# Side-chain substitutions in a minibinder against a DUF7638 domain-containing protein

The target is a DUF7638 domain-containing protein from Flavobacteriaceae.

Target sequence: MEYYKEKLYIEKNGKKIFGKKLPVIINNNGYYLSYITIFEDGCIDCWGLKDIDQIKSEITSGKLLQTIPDHVELECSLGTIKSSGFIPEKSNEDFIKEIEDIINELNNRDNRRIVCEKSFKKYLIEPSESNLKSLTDAYHDLPAHQKVIFEYIDEKDPLCNLMNGSEEFTLTYRKSVLKHYFKIELE

Starting binder sequence: MKLKELYEKIEENLNDKSKKQLEIPAPKGKNELRLVIDFDSEDYDEEDVDLVAEFLKRQILIFLS

Structure prediction before any mutation:
């Protein structure tokens, strides 16, 4: 059983406030793999309860990292993690989006992935300029690393291929995607 | 390659306490990128493994973007 799938909670005024852990890197006289706990009321346990603006400040200042920096040693419970080579430029906005999406999940609201998936399904079923606009906006709102919605890590993701122009929006494509990924037969 | 297959491979290797090192090479078509884990602790549990596994999966996705 994965610990990060279990709900954690704190009590406030006799009410349980549920949370979810997110792995992070702490930059404090070295680099350490740790976690923050994000709660449904928007509070975040990051060596004390903090609000989102305090977390944004720690991200901007470089104390709290999403991505391992190039050529550093990262301490963790299992040992040492090293990165050598090219590390893509990290987006602080994408890190903040991850936190926001966890808050939405904890409140049973659609995260960005679900919004994009629903918009894609709607466009496949009812193609229109309005539905395409909604899909395009939702896709580009995703953190860059989450644009692999259908769990392929290569060029086989049907939405990614549509958005980058390598796939044509045909009836055959629509029927295939709806059947295989949404279990829907298009009439 | 499906993401699920990569994740299963990562978890299998992280749970194998006989290993001293794990190397994750760069994805196809990228500049060389390695995540190397030197296993030098014996005092960890399933929660620790889950944290490292989730972190590694996320780093790989970041590199693919």
């Amino acid at each position: 059983m994965e610990y990060y799938k279990e709900k954690l909670y704190i009590e406030k005024n006799g009410k349980k406030i549920f949370g979810k852990k997110l792995p992070v890197i702490i930059n404090n006289n070295g680099y350490y793999l740790s976690y923050i706990t994000i709660f449904e009321d928007g509070c975040i346990d990051c060596w004390g309860l903090k609000d989102i603006d305090q977390i944004k400040s720690e991200i901007t200042s470089g104390k709290l990292l999403q991505t391992i920096p190039d050529h550093v040693e990262l301490e963790c419970s299992l040992g040492t993690i090293k990165s050598s080579g090219f590390i893509p430029e990290k987006s602080n906005e994408d890190f903040i989006k991850e936190i926001e999406d966890i808050i939405n999940e904890l409140n049973n609201r659609d995260n960005r992935r679900i919004v994009c998936e629903k918009s894609f399904k709607k466009y496949l079923i009812e193609p229109s300029e309005s539905n395409l606009k909604s899909l395009t906006d939702a896709y580009h709102d995703l953190p860059a690393h989450q644009k692999v919605i259908f769990e392929y890590i290569d060029e086989k993701d049907p939405l990614c291929n549509l958005m980058n122009g390598s796939e044509e929006f045909t009836l055959t494509y629509r029927k295939s995607v709806l059947k295989h990924y949404f279990k829907i037969e298009l009439e | 390659m499906k993401l699920k297959e990569l994740y299963e491979k990562i978890e299998e290797n992280l749970n194998d306490k006989s290993k001293k090192q794990l190397e994750i090479p760069a994805p196809k078509g990228k500049n060389e990128l390695r995540l190397v884990i030197d296993f030098d602790s014996e005092d960890y549990d399933e929660e620790d493994v889950d944290l490292v596994a989730e972190f590694l999966k996320r780093q790989i996705l970041i590199f693919l973007s």

All structures and binding effects are computed rather than measured, and may be mistaken.

## 1. Ile37Val

Ile37, on the binder's second strand, rests against target Ile81. Compared with the starting design, the binder carrying Ile37Val shows no appreciable change in predicted affinity. Valine still reaches target Ile81, so a smaller branched hydrophobic residue appears sufficient. The starting sequence remains the working design.

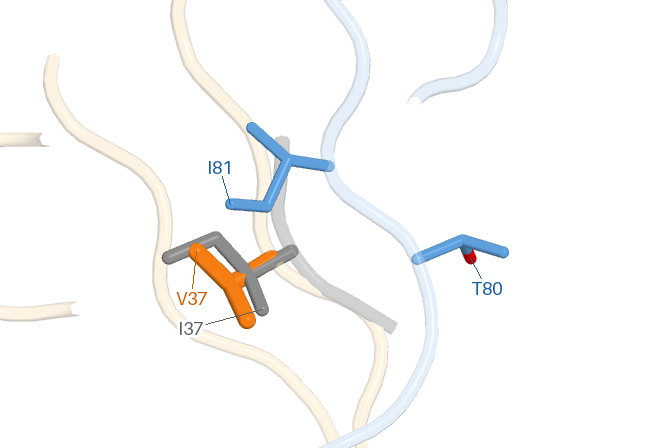
Ile37Val beside target Thr80 and Ile81, with the old side chain gray, the new one orange and target residues blue. In every panel, a dashed line is a polar contact in that particular model; some don't hold up in repeat predictions, and the text doesn't count them.

## 2. Leu61Arg

Leu61, on the binder's second helix, lies against target His145. Against the working design, Leu61Arg likely ties on predicted binding. Arginine hydrogen-bonds to the backbone of target His145 and Val148, perhaps trading nonpolar contact for polar contact of similar worth. Leucine stays.

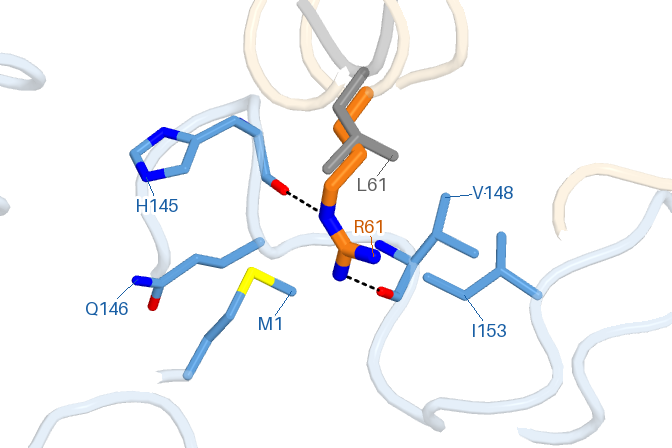
Leu61Arg near target His145, Gln146 and Val148.

## 3. Glu11Asn

This step evaluates Glu11Asn in the binder's first helix, where glutamate has no persistent target contact. The resulting binder is predicted to be about as tight as the working design. Asparagine is equally unengaged, which probably explains the tie, and the swap is dropped.

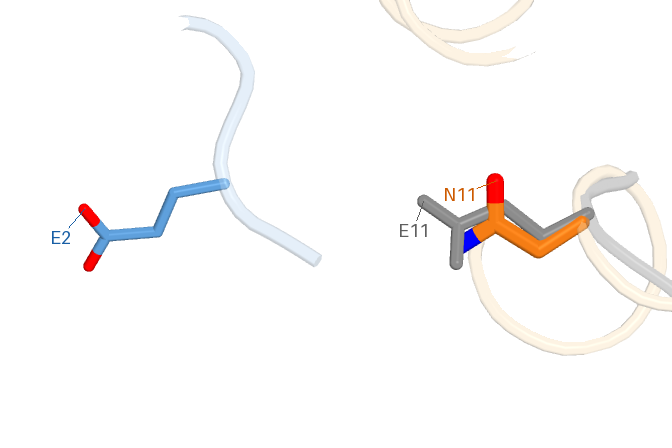
Glu11Asn with target Glu2.

## 4. Leu35Ile

Leu35Ile alters a residue of the binder's second strand that contacts target Ser83. The computed effect is neutral for binding. Isoleucine only grazes target Ile81 and Lys82, while binder Phe55 gains contact with target Ile68. These small shifts may cancel, and leucine is retained.

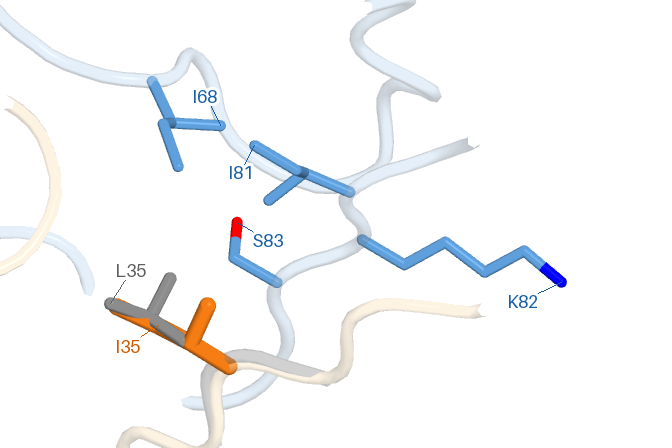
Leu35Ile among target Ile68, Ile81, Lys82 and Ser83.

## 5. Asp40Thr

Binder loop residue Asp40 forms a backbone hydrogen bond with target Leu78 and touches target Gly79. Relative to the working design, Asp40Thr leaves predicted affinity essentially unchanged. The glycine contact fades, as does that between binder Val49 and target Leu78. The backbone bond survives and may be what matters here. The swap is not kept.

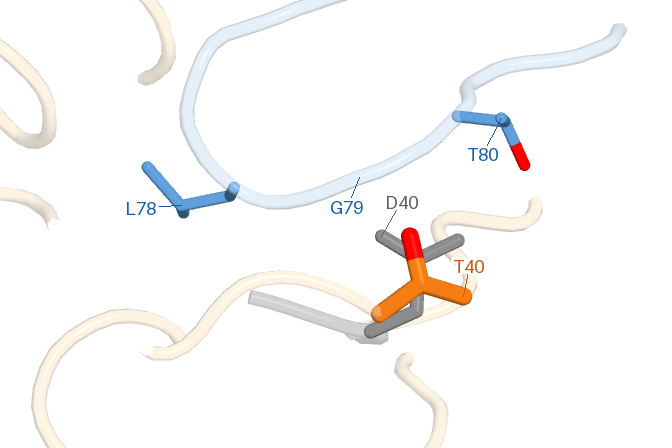
Asp40Thr beside target Leu78, Gly79 and Thr80.

## 6. Ile62Phe

Ile62, late in the binder's second helix, contacts target Gln66 and His145. Against the working design, Ile62Phe likely wins on predicted binding. Phenylalanine keeps those partners and adds target Thr67 and Lys90, while its backbone hydrogen-bonds to that lysine. The larger ring plausibly covers surface that isoleucine cannot reach.

Elsewhere, binder Leu33 gains contact with target Gly85, and binder Phe55 with target Ile68. Binder Arg58 exchanges its hydrogen bond to target Pro23 for packing, and lies less closely against target Glu98. The swap enters the working design.

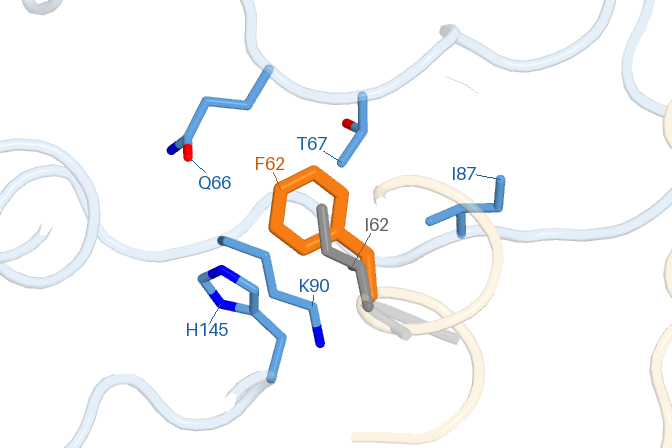
Ile62Phe among target Gln66, Thr67, Lys90 and His145.

## 7. Leu35Ile

Leu35Ile is now evaluated alongside binder Phe62, with the original leucine still touching target Ser83. The resulting binder is expected to be about as tight as the working design. Isoleucine brushes target Ile81, Lys82 and Ser83, again suggesting that either aliphatic isomer fits. Leucine stays.

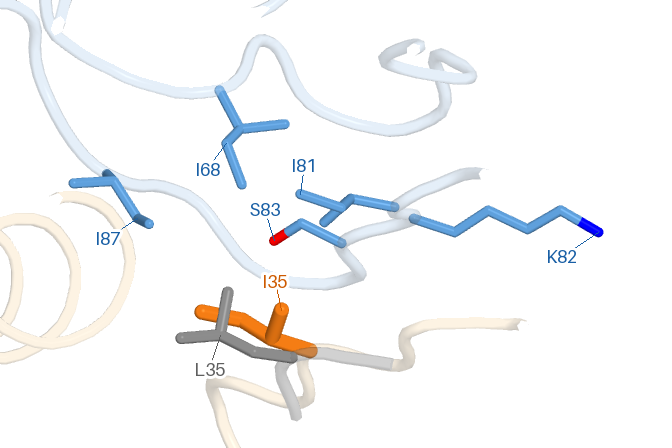
Leu35Ile near target Ile81, Lys82, Ser83 and Ile87.

## 8. Phe62Tyr

Phe62Tyr adds a hydroxyl to the binder ring that meets target Gln66, Thr67, Lys90 and His145. The modelled effect on binding is neutral. Tyrosine preserves this packing, although the backbone hydrogen bond to target Lys90 disappears. The aromatic ring therefore seems more important than that bond. Phenylalanine is retained.

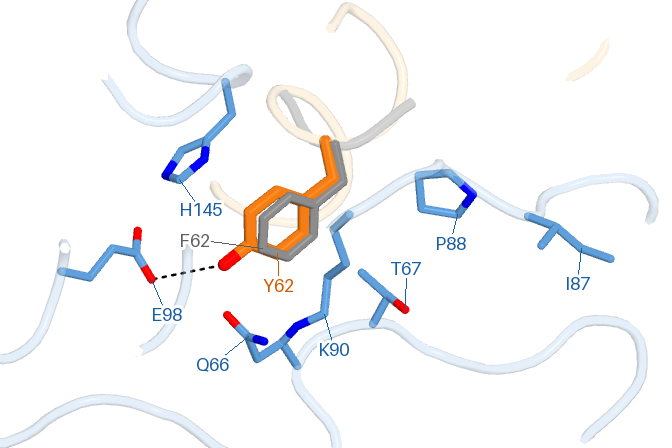
Phe62Tyr among target Gln66, Thr67, Lys90 and His145.

## 9. Leu22Phe

Leu22, on the binder's first strand, makes no lasting contact with the target. Compared with the working design, the binder carrying Leu22Phe shows a gain in predicted affinity. Phenylalanine also stays clear of the target, though binder Ile37 now reaches target Leu78. An effect on the binder's own packing is possible, but the contacts do not establish a cause. The swap is carried forward.

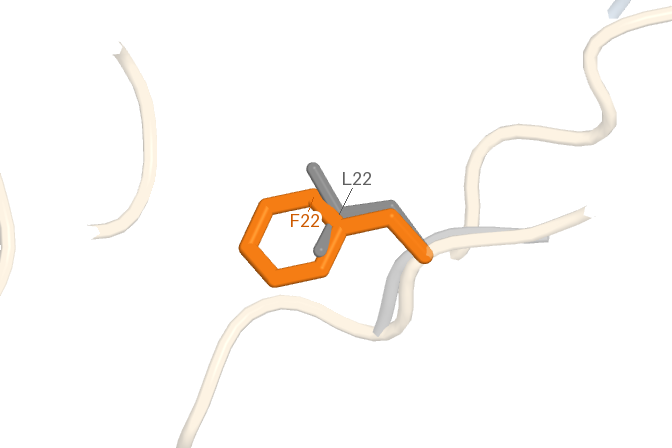
Leu22Phe, with no target residue close enough to be drawn.

## 10. Leu64Val

Leu64, at the end of the binder's second helix, leans on target Val148. Leu64Val is predicted to tie with the working design on binding. The shorter valine merely skims target Ile153, suggesting that the original contact contributes little. The swap is set aside.

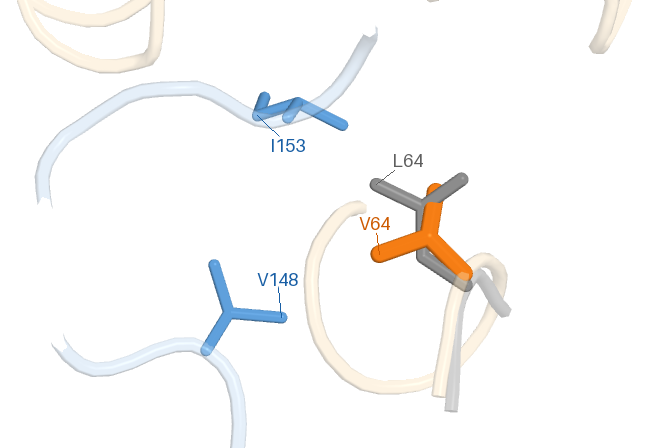
Leu64Val near target Val148 and Ile153.

## 11. Ile37Pro

This step evaluates Ile37Pro, replacing a binder strand residue that contacts target Leu78 and Ile81. The result is predicted to be a looser binder than the working design. Proline makes only marginal contact with target Thr80 and Ile81. Binder Asp38 loses its salt bridge to target Lys82, and binder Asp40 loses contacts with target Gly79 and Thr80. Proline restricts the backbone and lacks an amide hydrogen, so it probably distorts a strand that earlier tolerated valine. Isoleucine stays.

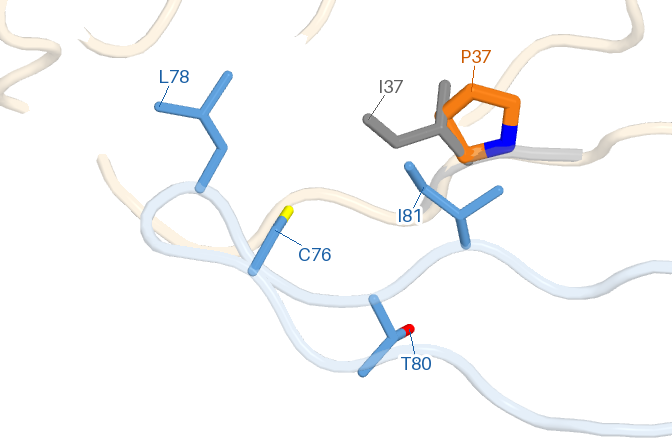
Ile37Pro near target Leu78, Thr80 and Ile81.

## 12. Leu35Tyr

Leu35Tyr places an aromatic ring where the binder's leucine meets target Ser83. The computed effect is unfavorable for binding. Tyrosine keeps that contact, but farther along the chain, binder Ile37, Asp38 and Asp40 lose their respective interactions with target Leu78, Lys82 and Thr80. New contacts elsewhere evidently fail to compensate. Since isoleucine is tolerated, tyrosine may be too bulky or polar here, and it is discarded.

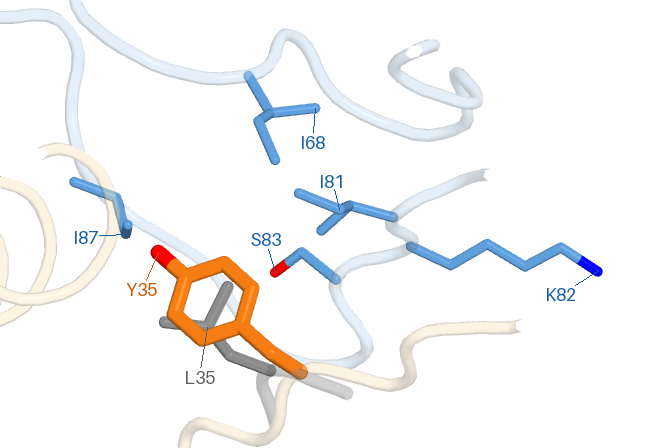
Leu35Tyr among target Ile68, Ile81, Ser83 and Ile87.

## 13. Arg34Gln and Glu46Asp

Arg34, on the binder's second strand, pairs with the backbone of target Ser84, while Glu46, on its second helix, has no consistent target partner. The binder carrying Arg34Gln and Glu46Asp shows about the same predicted affinity as the working design. Glutamine maintains the pairing and aspartate remains unengaged, so neither swap appears to disturb anything essential. Neither is kept.

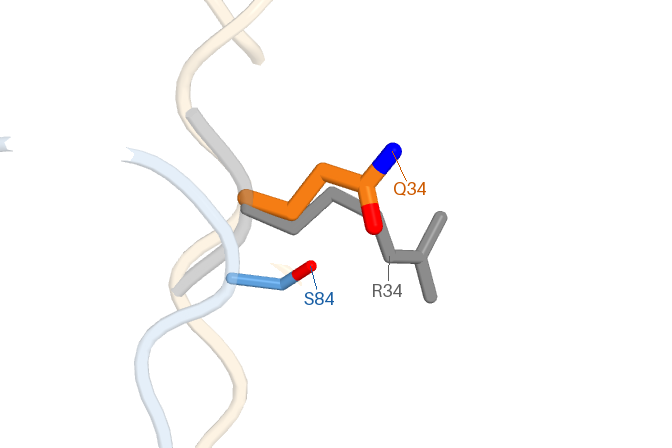
Arg34Gln beside target Ser84.

## 14. Tyr7Phe and Asp38Arg

Tyr7, in the binder's first helix, has no stable target contact. Asp38, on its second strand, pairs with the backbone of target Thr80 and forms a salt bridge with target Lys82. Against the working design, Tyr7Phe with Asp38Arg likely wins on predicted binding.

Binder Phe7 remains unengaged, and Arg38 keeps the backbone bond without the salt bridge. Binder Ile37 loses contact with target Leu78 and Ile81, and binder Asp40 loses its hydrogen bond to target Thr80. These contacts do not explain the gain, and neither swap can be credited alone. The result also suggests that the similar losses in steps 11 and 12 are not a sufficient explanation of those outcomes. Both swaps join the working design.

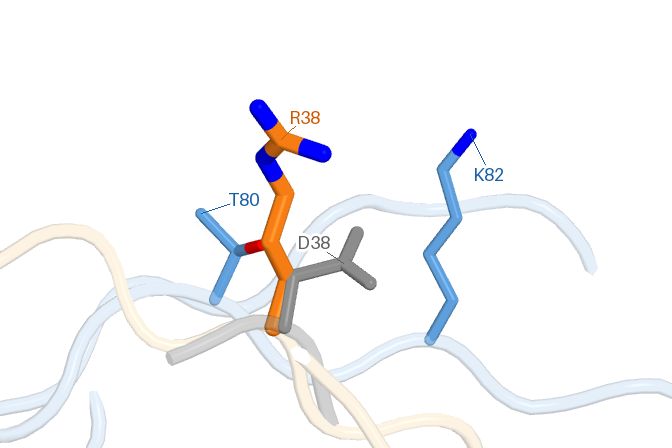
Asp38Arg beside target Thr80 and Lys82.

## 15. Lys2Glu

This step evaluates Lys2Glu, reversing the charge of a binder loop residue that grazes target Glu155. The resulting binder is modelled to be about as tight as the working design. Glutamate only brushes target Ile153, so charge probably matters little at this edge. Binder Phe7 and Ile37 gain contacts while Leu3 loses some packing. Lysine stays.

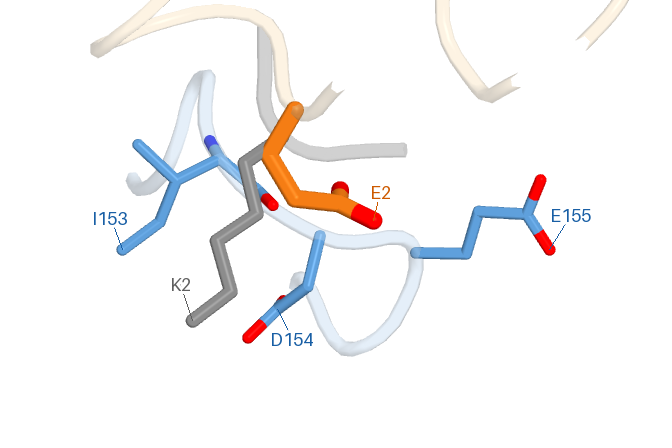
Lys2Glu near target Ile153, Asp154 and Glu155.

## 16. Gln59His

Gln59, in the binder's second helix, hydrogen-bonds to the backbone of target Gln66 and Ile68 and nestles against target Thr67, Ile68 and Ile87. The predicted effect of Gln59His is unfavorable for binding. Histidine retains the packing but replaces those bonds with a hydrogen bond to target Ser83, and binder Leu33 loses contact with target Gly85 and Ile87. Glutamine's flexible amide probably matches the target loop's backbone in a way the ring cannot. Glutamine is retained.

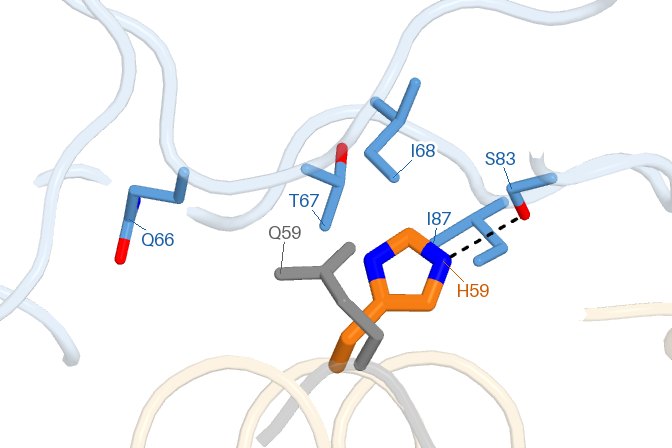
Gln59His among target Gln66, Thr67, Ile68, Ser83 and Ile87.

## 17. Val36Asp

Val36, on the binder's second strand, pairs with the backbone of target Lys82. Compared with the working design, the binder carrying Val36Asp shows a loss of predicted affinity. The backbone bond persists, but no salt bridge forms with the lysine. Binder Asp40 regains its bond to target Thr80, while binder Gln59 loses contact with target Thr67. These shifts offer no clear explanation, though aspartate's low strand propensity may contribute. The swap is dropped.

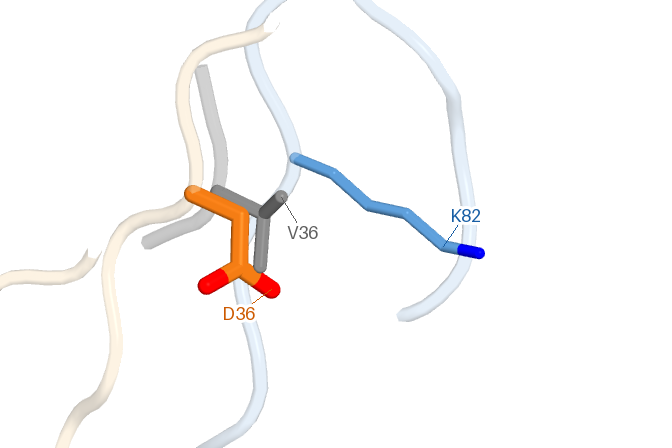
Val36Asp beside target Lys82.

## 18. Asp40Thr

Asp40Thr returns to the binder loop, where aspartate still bonds to the backbone of target Leu78 and touches target Gly79. Against the working design, it likely ties on predicted binding. As in step 5, threonine preserves the backbone bond without the glycine contact, which again appears dispensable. Aspartate stays.

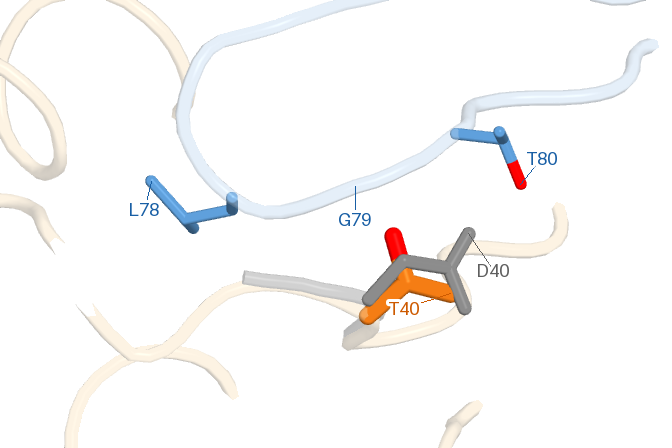
Asp40Thr next to target Leu78, Gly79 and Thr80.

## What the predictions favor

The best design combines Tyr7Phe, Leu22Phe, Asp38Arg and Ile62Phe, and is predicted to bind far better than the starting design, with a confidently modelled interface.

Final binder sequence: MKLKELFEKIEENLNDKSKKQFEIPAPKGKNELRLVIRFDSEDYDEEDVDLVAEFLKRQILFFLS

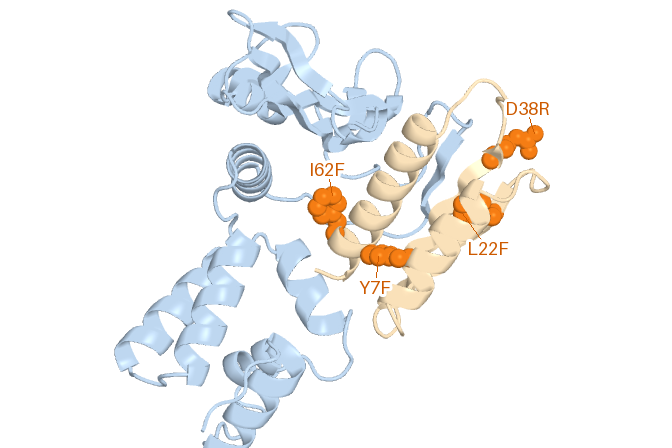
The whole final complex, with the target pale blue, the binder pale orange and the side chains that differ from the start as orange spheres.

The predictions favor a binder whose residues 34, 36, 38 and 40 pair, backbone to backbone, with target Ser84, Lys82, Thr80 and Leu78. Side chains can vary at binder positions 34 and 40, whereas valine is preferred to aspartate at 36, and medium-sized aliphatic residues suit 35 and 37. Binder Phe22, and Phe7 together with Arg38, are also favored, for reasons the contacts leave open.

The binder's second helix supplies much of the side-chain packing. Its hydrophobic Leu51, Val52 and Phe55 cover a target surface that includes Pro23, Ile25, Leu78 and Ile81, while binder Glu47 and Arg58 form salt bridges with target Lys21 and Glu98, although no swap tests these positions. The clearest predicted preferences on this helix are glutamine at 59, to bond with the target loop's backbone, and an aromatic ring at 62, to reach target Thr67 and Lys90 as well as Gln66 and His145. The predictions argue against tyrosine at binder position 35, aspartate at 36, proline at 37 and histidine at 59.